The target is a bacterial YjbQ family protein: MDTQESNYFCELEIRSAKHSQFLSLTDKIEEEIQHRGWYDGLLHIFIPHTTAGITIQEDADPDVIKDILYVLDRIVPWHDPSYCHTEGNAAAHIKTALLGNSVHCNVKEGRLRLGRWQGIFLCEFDGPRTRKVQLTFLPFNK

The starting binder is an antibody Fv, numbered sequentially along each chain: VH: QVQLVQSGAEVKKPGASVKVSCKASGYDFNYYYMHWVRQAPGQGLEWMGEIEASDGDTNYNEKFNTRVTMTRDTSTSTVYMELSSLRSEDTAVYYCVLVPIFSVGSPTDYWGQGTTVTVSS VL: DIQLTQSPSFLSASVGDRVTITCSASTSDGEDEWYQQKPGKAPKLLIYTTDELGSGVPSRFSGSGSGTEFTLTISSLQPEDFATYYCHQETDSTYTFGQGTKLEIK

In silico complex, binder last:
């Protein structure tokens, strides 16, 4: 079954420019919610990649993302002689595993129900790449 | 509709500088990268660098790193590429390329019409 | 530094022919793309992410890749496919084009 043509499914293409980069998805997701008439329900957001993840984190102060990237790089260095992955990007896989590949958010009255400080971020760890982001809306039937 | 309009042709002498502008219209938000790509006569494409429209962050090809500067003016939706210490081998058509960060479905990019820069003694 | 070498540099073929252009990269870590450029025009994106069609690109174009090699195939050449084709790779914030393949229609 192909869900790409359903009104409740949308796939975005996101182009990262840097090796490691967090890209805010919040405004684009709000646009798609409005365009598609997604009013009340649960939004599932899935990253179908092994070297890019997703998180909900502070969007107001960009230094939070800077600090996250700094610490992730310090605890998961790009090079380590014990890595076995032959493609040489083991660190990107590990960082993705730490953050995960999906989040959920409530939609009420056509808006994401995020906390005041929250944004939704694509987390690139092996860029630049073109990445897919899958939005699946589960409406509350009434 | 997205449109990129570049500044007109330039004739320069060796050692001078050139500043090419690229005005974007029909694209709201600062959610794009602007790339610069040049093509010398009868030659292939050469990437020079990029600037992120939202924050002005730049990434330059190492070949040009000491001679190229990219800037933007968000109030006019215009990006600039300046190349200094010009040489005859810098004679080329210079393209700006708007690369959207987000697409629904298949992506595309938008190319300016090109600006011919001729460097001659 | 990334090097991209296209093969062949020139290709002459008839309408209806199957045409294949190969790009060899010095590294396999990049994201692979193909561009078409007609004389006097800016390039147009044909293939991104090795094998995905760009917006509005006819299905006779396809891409594939393995390791450091990736290919552009035109399954049934049309008169409007006369152009120069460039491979392109993005790696570690470095962007590189191949030298180009000029396709001439007999």
């Amino acid at each position: 079954m192909d869900t790409q043509e359903s009104n409740y499914f949308c796939e975005l293409e996101i182009r990262s420019a840097k090796h490691s980069q967090f890209l805010s998805l919040t405004d684009k997701i709000e646009e798609e919610i409005q365009h598609r008439g997604w009013y009340d329900g649960l939004l599932h957001i899935f990253i179908p990649h092994t070297t890019a993840g997703i998180t909900i984190q502070e969007d107001a102060d960009p230094d939070v993302i800077k600090d996250i990237l700094y610490v992730l790089d310090r605890i998961v260095p790009w090079h380590d002689p014990s890595y076995c992955h032959t493609e040489g990007n083991a660190a990107a896989h590990i960082k993705t595993a730490l953050l995960g590949n999906s989040v959920h958010c409530n939609v009420k009255e056509g808006r994401l129900r995020l906390g005041r400080w929250q944004g939704i971020f694509l987390c690139e760890f092996d860029g630049p790449r073109t990445r897919k982001v899958q939005l699946t809306f589960l409406p509350f039937n009434k | 509709q997205v449109q990129l309009v570049q500044s007109g042709a330039e004739v320069k002498k060796p050692g001078a500088s050139v500043k090419v502008s690229c005005k974007a219209s029909g694209y709201d938000f600062n959610y794009y990268y602007m790339h610069w790509v040049r093509q010398a006569p009868g030659q292939g494409l050469e990437w020079m660098g990029e600037i992120e429209a939202s924050d002005g962050d730049t990434n330059y090809n190492e070949k040009f790193n000491t001679r190229v500067t990219m800037t933007r003016d968000t109030s006019t939706s215009t990006v600039y590429m300046e190349l200094s210490s010009l040489r005859s081998e810098d004679t080329a058509v210079y393209y700006c390329v708007l690369v959207p960060i987000f697409s629904v479905g298949s992506p595309t990019d938008y190319w300016g019409q090109g600006t011919t820069v001729t460097v001659s003694s | 530094d990334i090097q991209l070498t296209q093969s062949p540099s020139f290709l002459s073929a008839s309408v209806g022919d199957r045409v294949t252009i190969t790009c060899s990269a010095s590294t396999s870590d990049g994201e692979d793309e193909w561009y078409q450029q007609k004389p006097g025009k800016a390039p147009k994106l044909l293939i991104y992410t090795t094998d995905e069609l760009g917006s509005g690109v006819p299905s006779r174009f396809s891409g594939s890749g393995s390791g450091t090699e990736f290919t552009l195939t035109i399954s049934s050449l049309q008169p409007e496919d006369f152009a120069t084709y460039y491979c392109h790779q993005e790696t570690d914030s470095t962007y590189t084009f191949g030298q180009g393949t000029k396709l001439e229609i007999k």

The site spans the target's strand residues E11 to R15, the loop through H19, the stretch from Q21 to helical E31, and P128 to K132. At the start, heavy-chain CDR-H3 pairs backbone to backbone with target E13 and R15, while the light chain meets target E13, R129, T130 and K132. Every structure and outcome here is computed; none is measured. Each variant is compared with the parent, the best design so far.

Would a variant with heavy-chain Y31->D and P107->V beat the parent at binding? Most likely, yes, by prediction. In CDR-H1, D31 gives up the tyrosine's hydrogen bond to target D27. In CDR-H3, V107 rests against target E13 and R15, as proline did. Heavy-chain G105 gains a backbone hydrogen bond with target E11, and light-chain T49 settles against target T130, though light-chain Y48 lets go of target E13. Removing proline's ring may let the loop pair further along the strand, but neither mutation is tested alone. Both are carried forward.

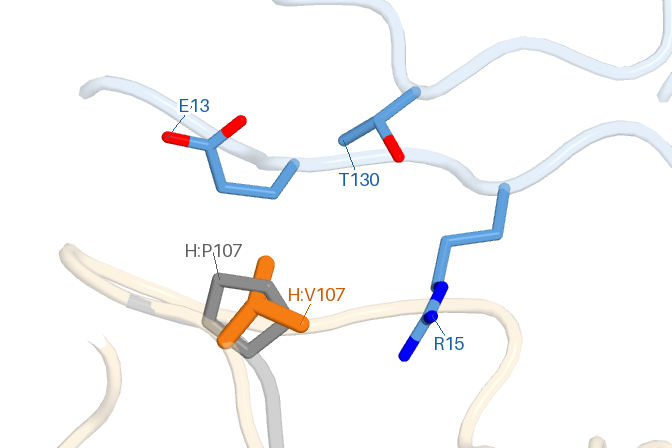
Heavy-chain P107->V beside target E13, R15 and T130, with the old side chain gray, the new one orange and target residues blue. Only one of the repeated predictions is pictured each time, with dashes for its possible hydrogen bonds; the text counts only contacts that most of the models share.

What would you expect from heavy-chain I101->N with S103->H? Expect much weaker predicted binding. In the parent, these CDR-H3 residues make backbone hydrogen bonds with target R15 and E13, respectively. The variant cannot be placed reliably on the target, so there are no new contacts to read. A polar group replacing isoleucine, or a ring replacing little serine, could upset the strand pairing. The parent stays.

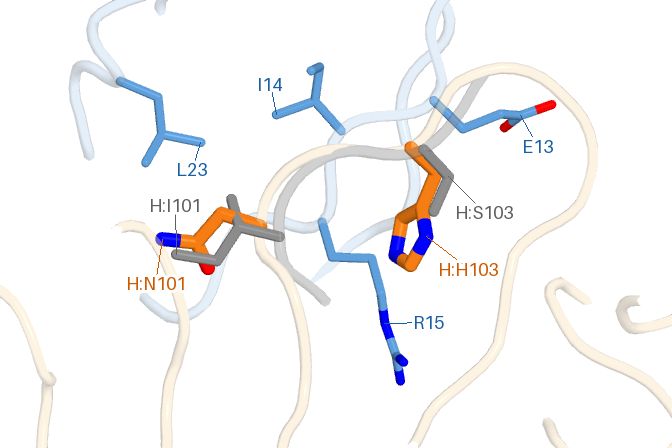
Heavy-chain I101->N and S103->H with target E13, I14, R15 and L23.

Are heavy-chain G105->R and light-chain D92->E bad news for binding? Yes, predicted binding suffers. R105 loses glycine's backbone bond with target E11 and only grazes target E13, despite their opposite charges. In CDR-L3, E92 leaves target H19, where aspartate lay, and just brushes target P128. Light-chain Y48 regains its bond to target E13, while light-chain T49 leaves target T130. Glycine may allow a backbone shape that arginine resists, though this pair cannot assign the blame. Neither mutation is kept.

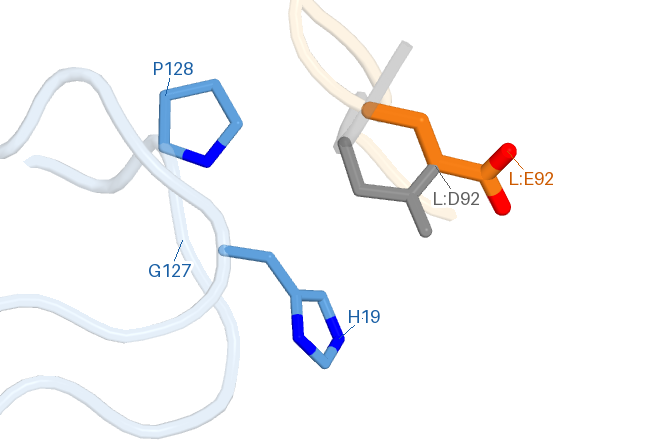
Light-chain D92->E with target H19, G127 and P128.

Weaker or stronger: the binder with heavy-chain S54->E and light-chain D32->L? Neither, in the prediction. These positions, in CDR-H2 and CDR-L1, have no lasting contact with the target before or after, which probably explains why changing their charge matters little. Light-chain E31 stops packing against target T130 at no evident cost. The parent is unchanged.

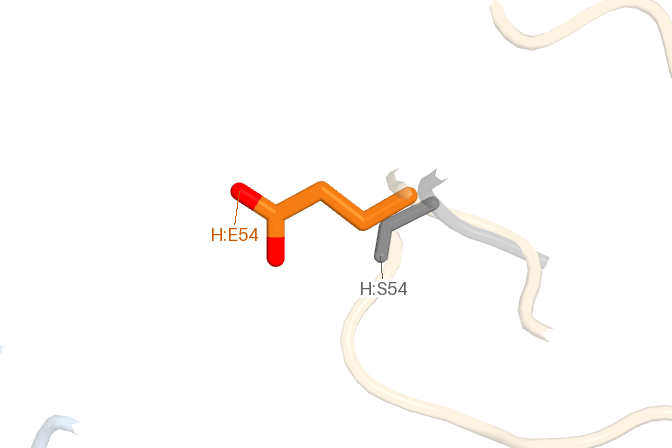
Heavy-chain S54->E, with no target residue near enough to draw.

Which word fits the predicted binding of heavy-chain I101->L with G105->P, stronger or weaker? Weaker, by a wide margin. L101 keeps the backbone bond with target R15 and nestles against target I14 and L23. P105, which has no backbone NH to donate, loses the bond with target E11 and only skims target E13. Light-chain E33 and E90 gain salt bridges to target R15, and heavy-chain F102 reaches target L25. However, light-chain Y48 and T49 leave target T130, and light-chain E52 loses its salt bridge with target K132. A reshaped CDR-H3 may be shifting the whole Fv. Both mutations are dropped.

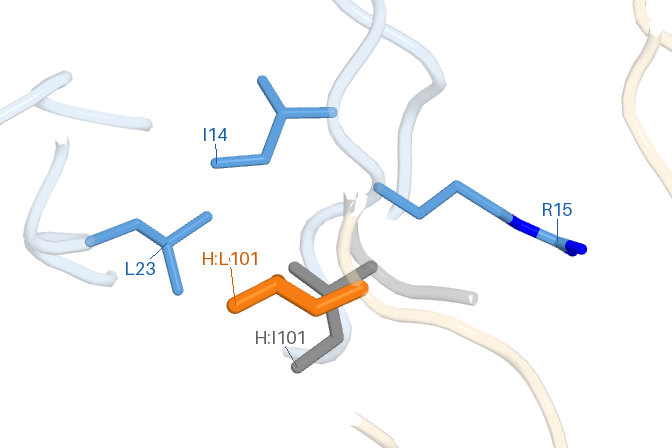
Heavy-chain I101->L with target I14, R15 and L23.

Does heavy-chain D28->N favour or disfavour binding? It is predicted to do neither. Acid and amide alike stay clear of the target at this CDR-H1 position, so the charge seems dispensable. Elsewhere, light-chain D29 gains a backbone hydrogen bond to target R129 and light-chain T49 slips off target T130. The parent stands.

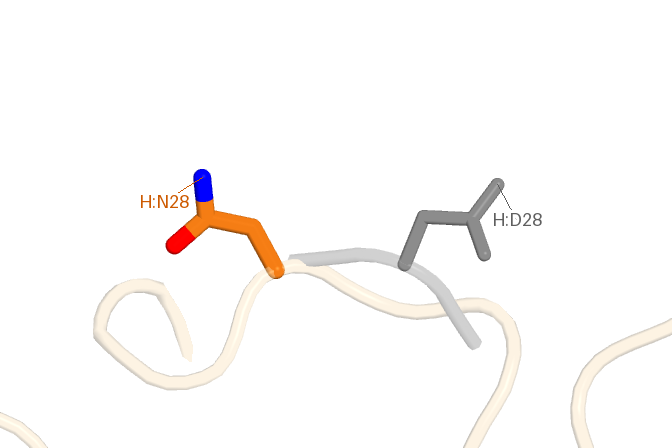
Heavy-chain D28->N, with no target residue within drawing range.

If heavy-chain T108->Q were built, would it outdo the parent? Probably not; they are predicted to be even. The CDR-H3 threonine only grazes target R15, and glutamine makes no steady contact. Neighbouring heavy-chain D109 picks up a salt bridge with target R15, to no evident benefit. T108 is retained.

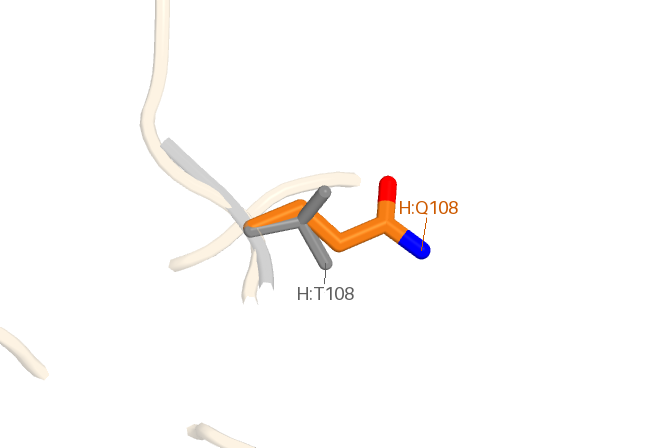
Heavy-chain T108->Q, with no target residue close enough to show.

What should happen with heavy-chain F29->R and F102->Y? Expect stronger predicted binding. In CDR-H1, phenylalanine hardly reaches target E31, whereas arginine forms a salt bridge with that helix residue. In CDR-H3, Y102 keeps the ring's packing against target I14 and K28, adds packing against target S24, and hydrogen-bonds to the S24 backbone. Light-chain D29 gains its backbone bond to target R129, while light-chain T49 leaves target T130. Each new side chain finds a suitable polar partner, so either or both may account for the gain. This variant becomes the parent.

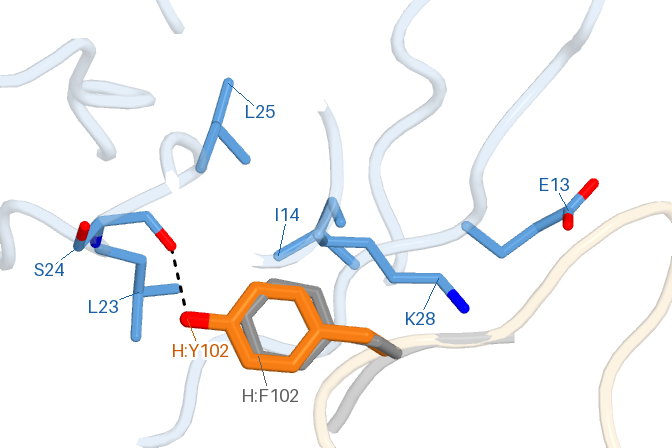
Heavy-chain F102->Y among target E13, I14, L23, S24, L25 and K28.

Do heavy-chain D109->E and light-chain Y95->N spell trouble for binding? No, the prediction is neutral. The longer CDR-H3 acid reaches target R15 for a salt bridge that aspartate lacked, while N95 in CDR-L3 loses tyrosine's faint touch on target A17 and P128. Heavy-chain T108 loses its backbone bond to target R15, and light-chain E31 its packing against target T130. Gains and losses may cancel, and neither mutation is adopted.

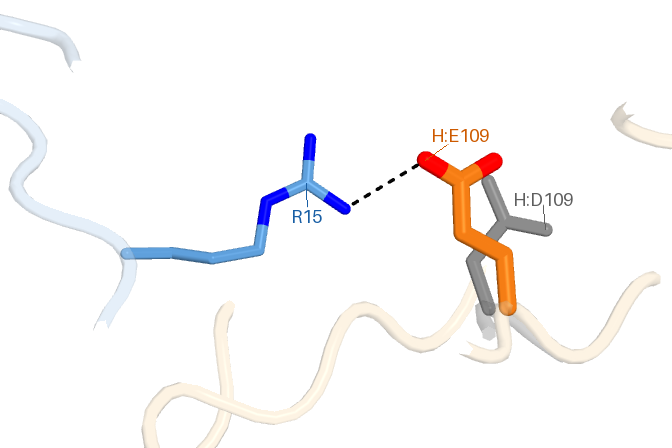
Heavy-chain D109->E with target R15.

Is binding weaker or stronger with heavy-chain I101->R and G105->H? Far weaker, as modelled. R101 keeps the backbone bond with target R15 and lies against target L23, putting a charged side chain beside a hydrophobic one. H105 loses glycine's backbone bonds to target E11 and E13, and only brushes those residues and target R36. Arginine, proline and histidine at 105 all break the bond with target E11, suggesting that the loop needs glycine there. Position 101 may contribute too, since every variant changing it falls far behind. The parent remains.

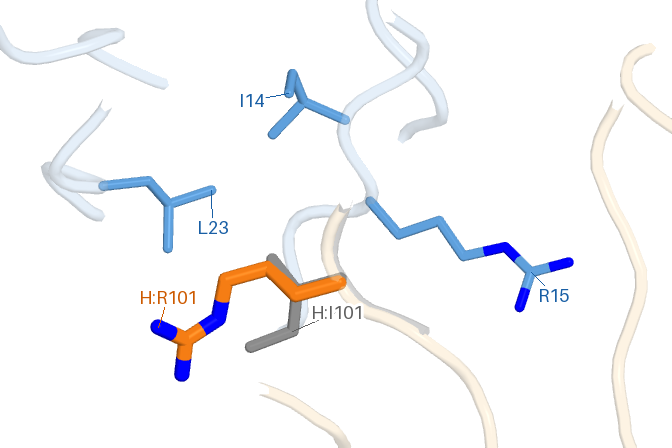
Heavy-chain I101->R with target I14, R15 and L23.

Stronger or weaker: which describes light-chain E90->K? Stronger, by prediction. In CDR-L3, glutamate scarcely touches target P128, whereas lysine packs against it, and light-chain T49 returns to target T130. Lysine's long hydrocarbon stem plausibly suits the proline ring. Yet its positive charge sits near target R15, which should repel it, so the contacts explain the gain only partly. This mutation, tested alone, joins the parent.

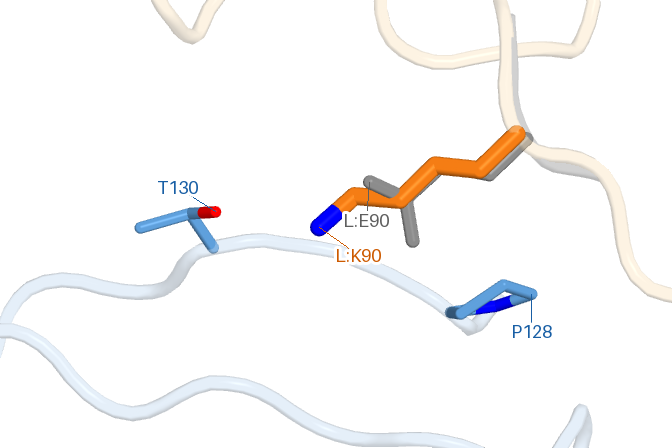
Light-chain E90->K with target P128 and T130.

Do light-chain D32->L and T91->S help or hinder binding? Neither, as computed. Leucine at 32 again makes no steady contact. At 91 in CDR-L3, serine grazes target P128 just as threonine does, so the missing methyl group apparently contributes little. The parent is kept.

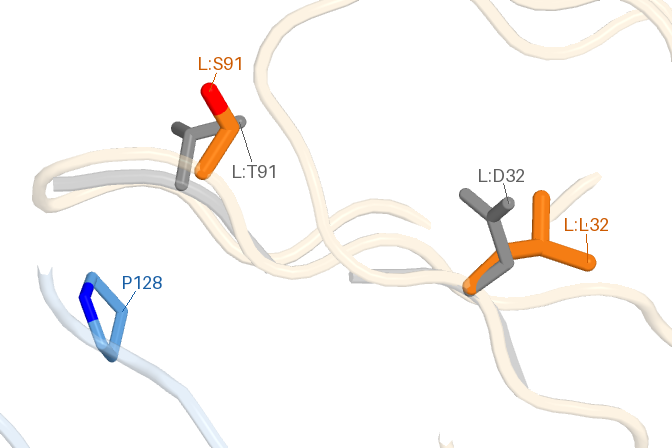
Light-chain D32->L and T91->S with target P128.

Would light-chain D29->E bind better than the parent? Probably not; the prediction is a tie. This CDR-L1 residue bonds to target R129 through its backbone, which glutamate supplies equally well. Light-chain E31 loses its packing against target T130 with little consequence. D29 stays.

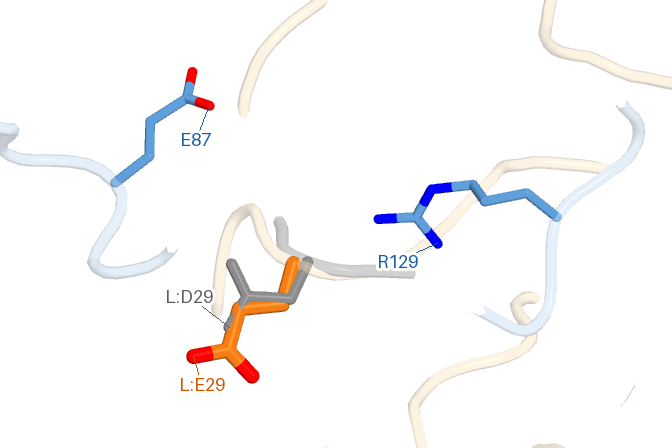
Light-chain D29->E with target E87 and R129.

What would you expect from light-chain G54->A with D92->E? Expect roughly unchanged predicted binding. Position 54 in CDR-L2 stays off the target, and E92 rests against target H19 as aspartate does. That tolerance suggests heavy-chain G105->R caused the earlier decline when paired with D92->E, although the parent has changed since. Neither mutation is carried forward.

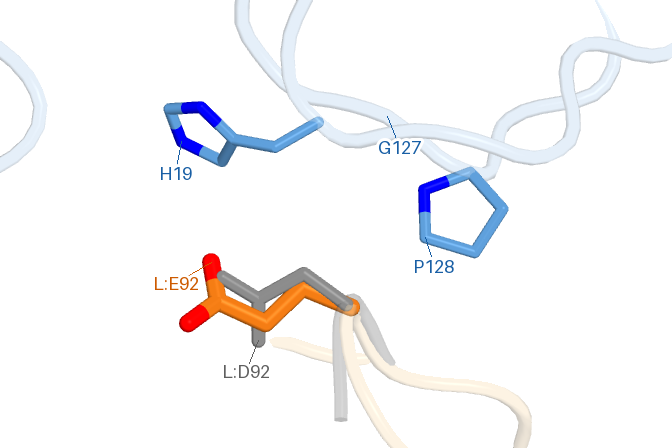
Light-chain D92->E shown with target H19, G127 and P128.

The best design carries heavy-chain F29->R, Y31->D, F102->Y and P107->V with light-chain E90->K. Its modelled interface is confident, and it is predicted to bind far better than the start.

Its sequence is: VH: QVQLVQSGAEVKKPGASVKVSCKASGYDRNDYYMHWVRQAPGQGLEWMGEIEASDGDTNYNEKFNTRVTMTRDTSTSTVYMELSSLRSEDTAVYYCVLVPIYSVGSVTDYWGQGTTVTVSS VL: DIQLTQSPSFLSASVGDRVTITCSASTSDGEDEWYQQKPGKAPKLLIYTTDELGSGVPSRFSGSGSGTEFTLTISSLQPEDFATYYCHQKTDSTYTFGQGTKLEIK

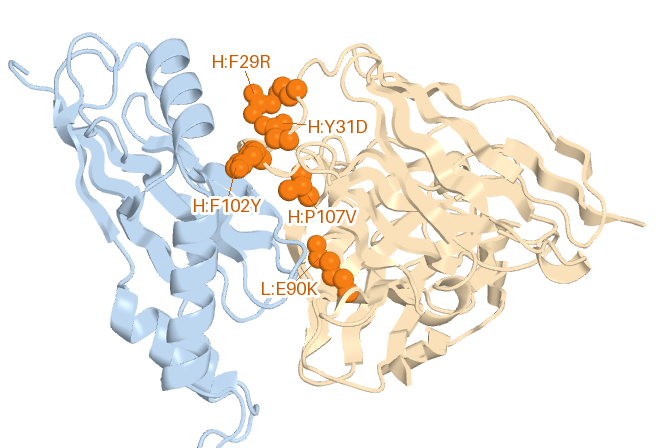
The whole final complex, with the target pale blue, the binder pale orange and side chains that differ from the start as orange spheres.

The predictions favour a CDR-H3 that pairs with the target's strand, joining heavy-chain I101, S103 and G105 backbone to backbone with target R15, E13 and E11. They favour isoleucine, serine and glycine at those positions, with valine at heavy-chain 107 and a hydroxyl-bearing ring at heavy-chain 102 against target I14, S24 and K28. Around this core, heavy-chain R29 and D57 and light-chain E52 supply opposite charges for target E31, K18 and K132, and heavy-chain Y33 holds the target backbone at R15 and A17. Light-chain E31, Y48 and T49 gather around target T130, and light-chain K90 offers a long side chain to target P128. Of the favoured mutations, only that lysine is tested alone.

The predictions argue against bulk or proline at heavy-chain 105 and caution against changing heavy-chain 101 or 103, although those changes always come in pairs. They show no net gain in variants that add salt bridges to target R15 or alter only side chains that stay clear of the target.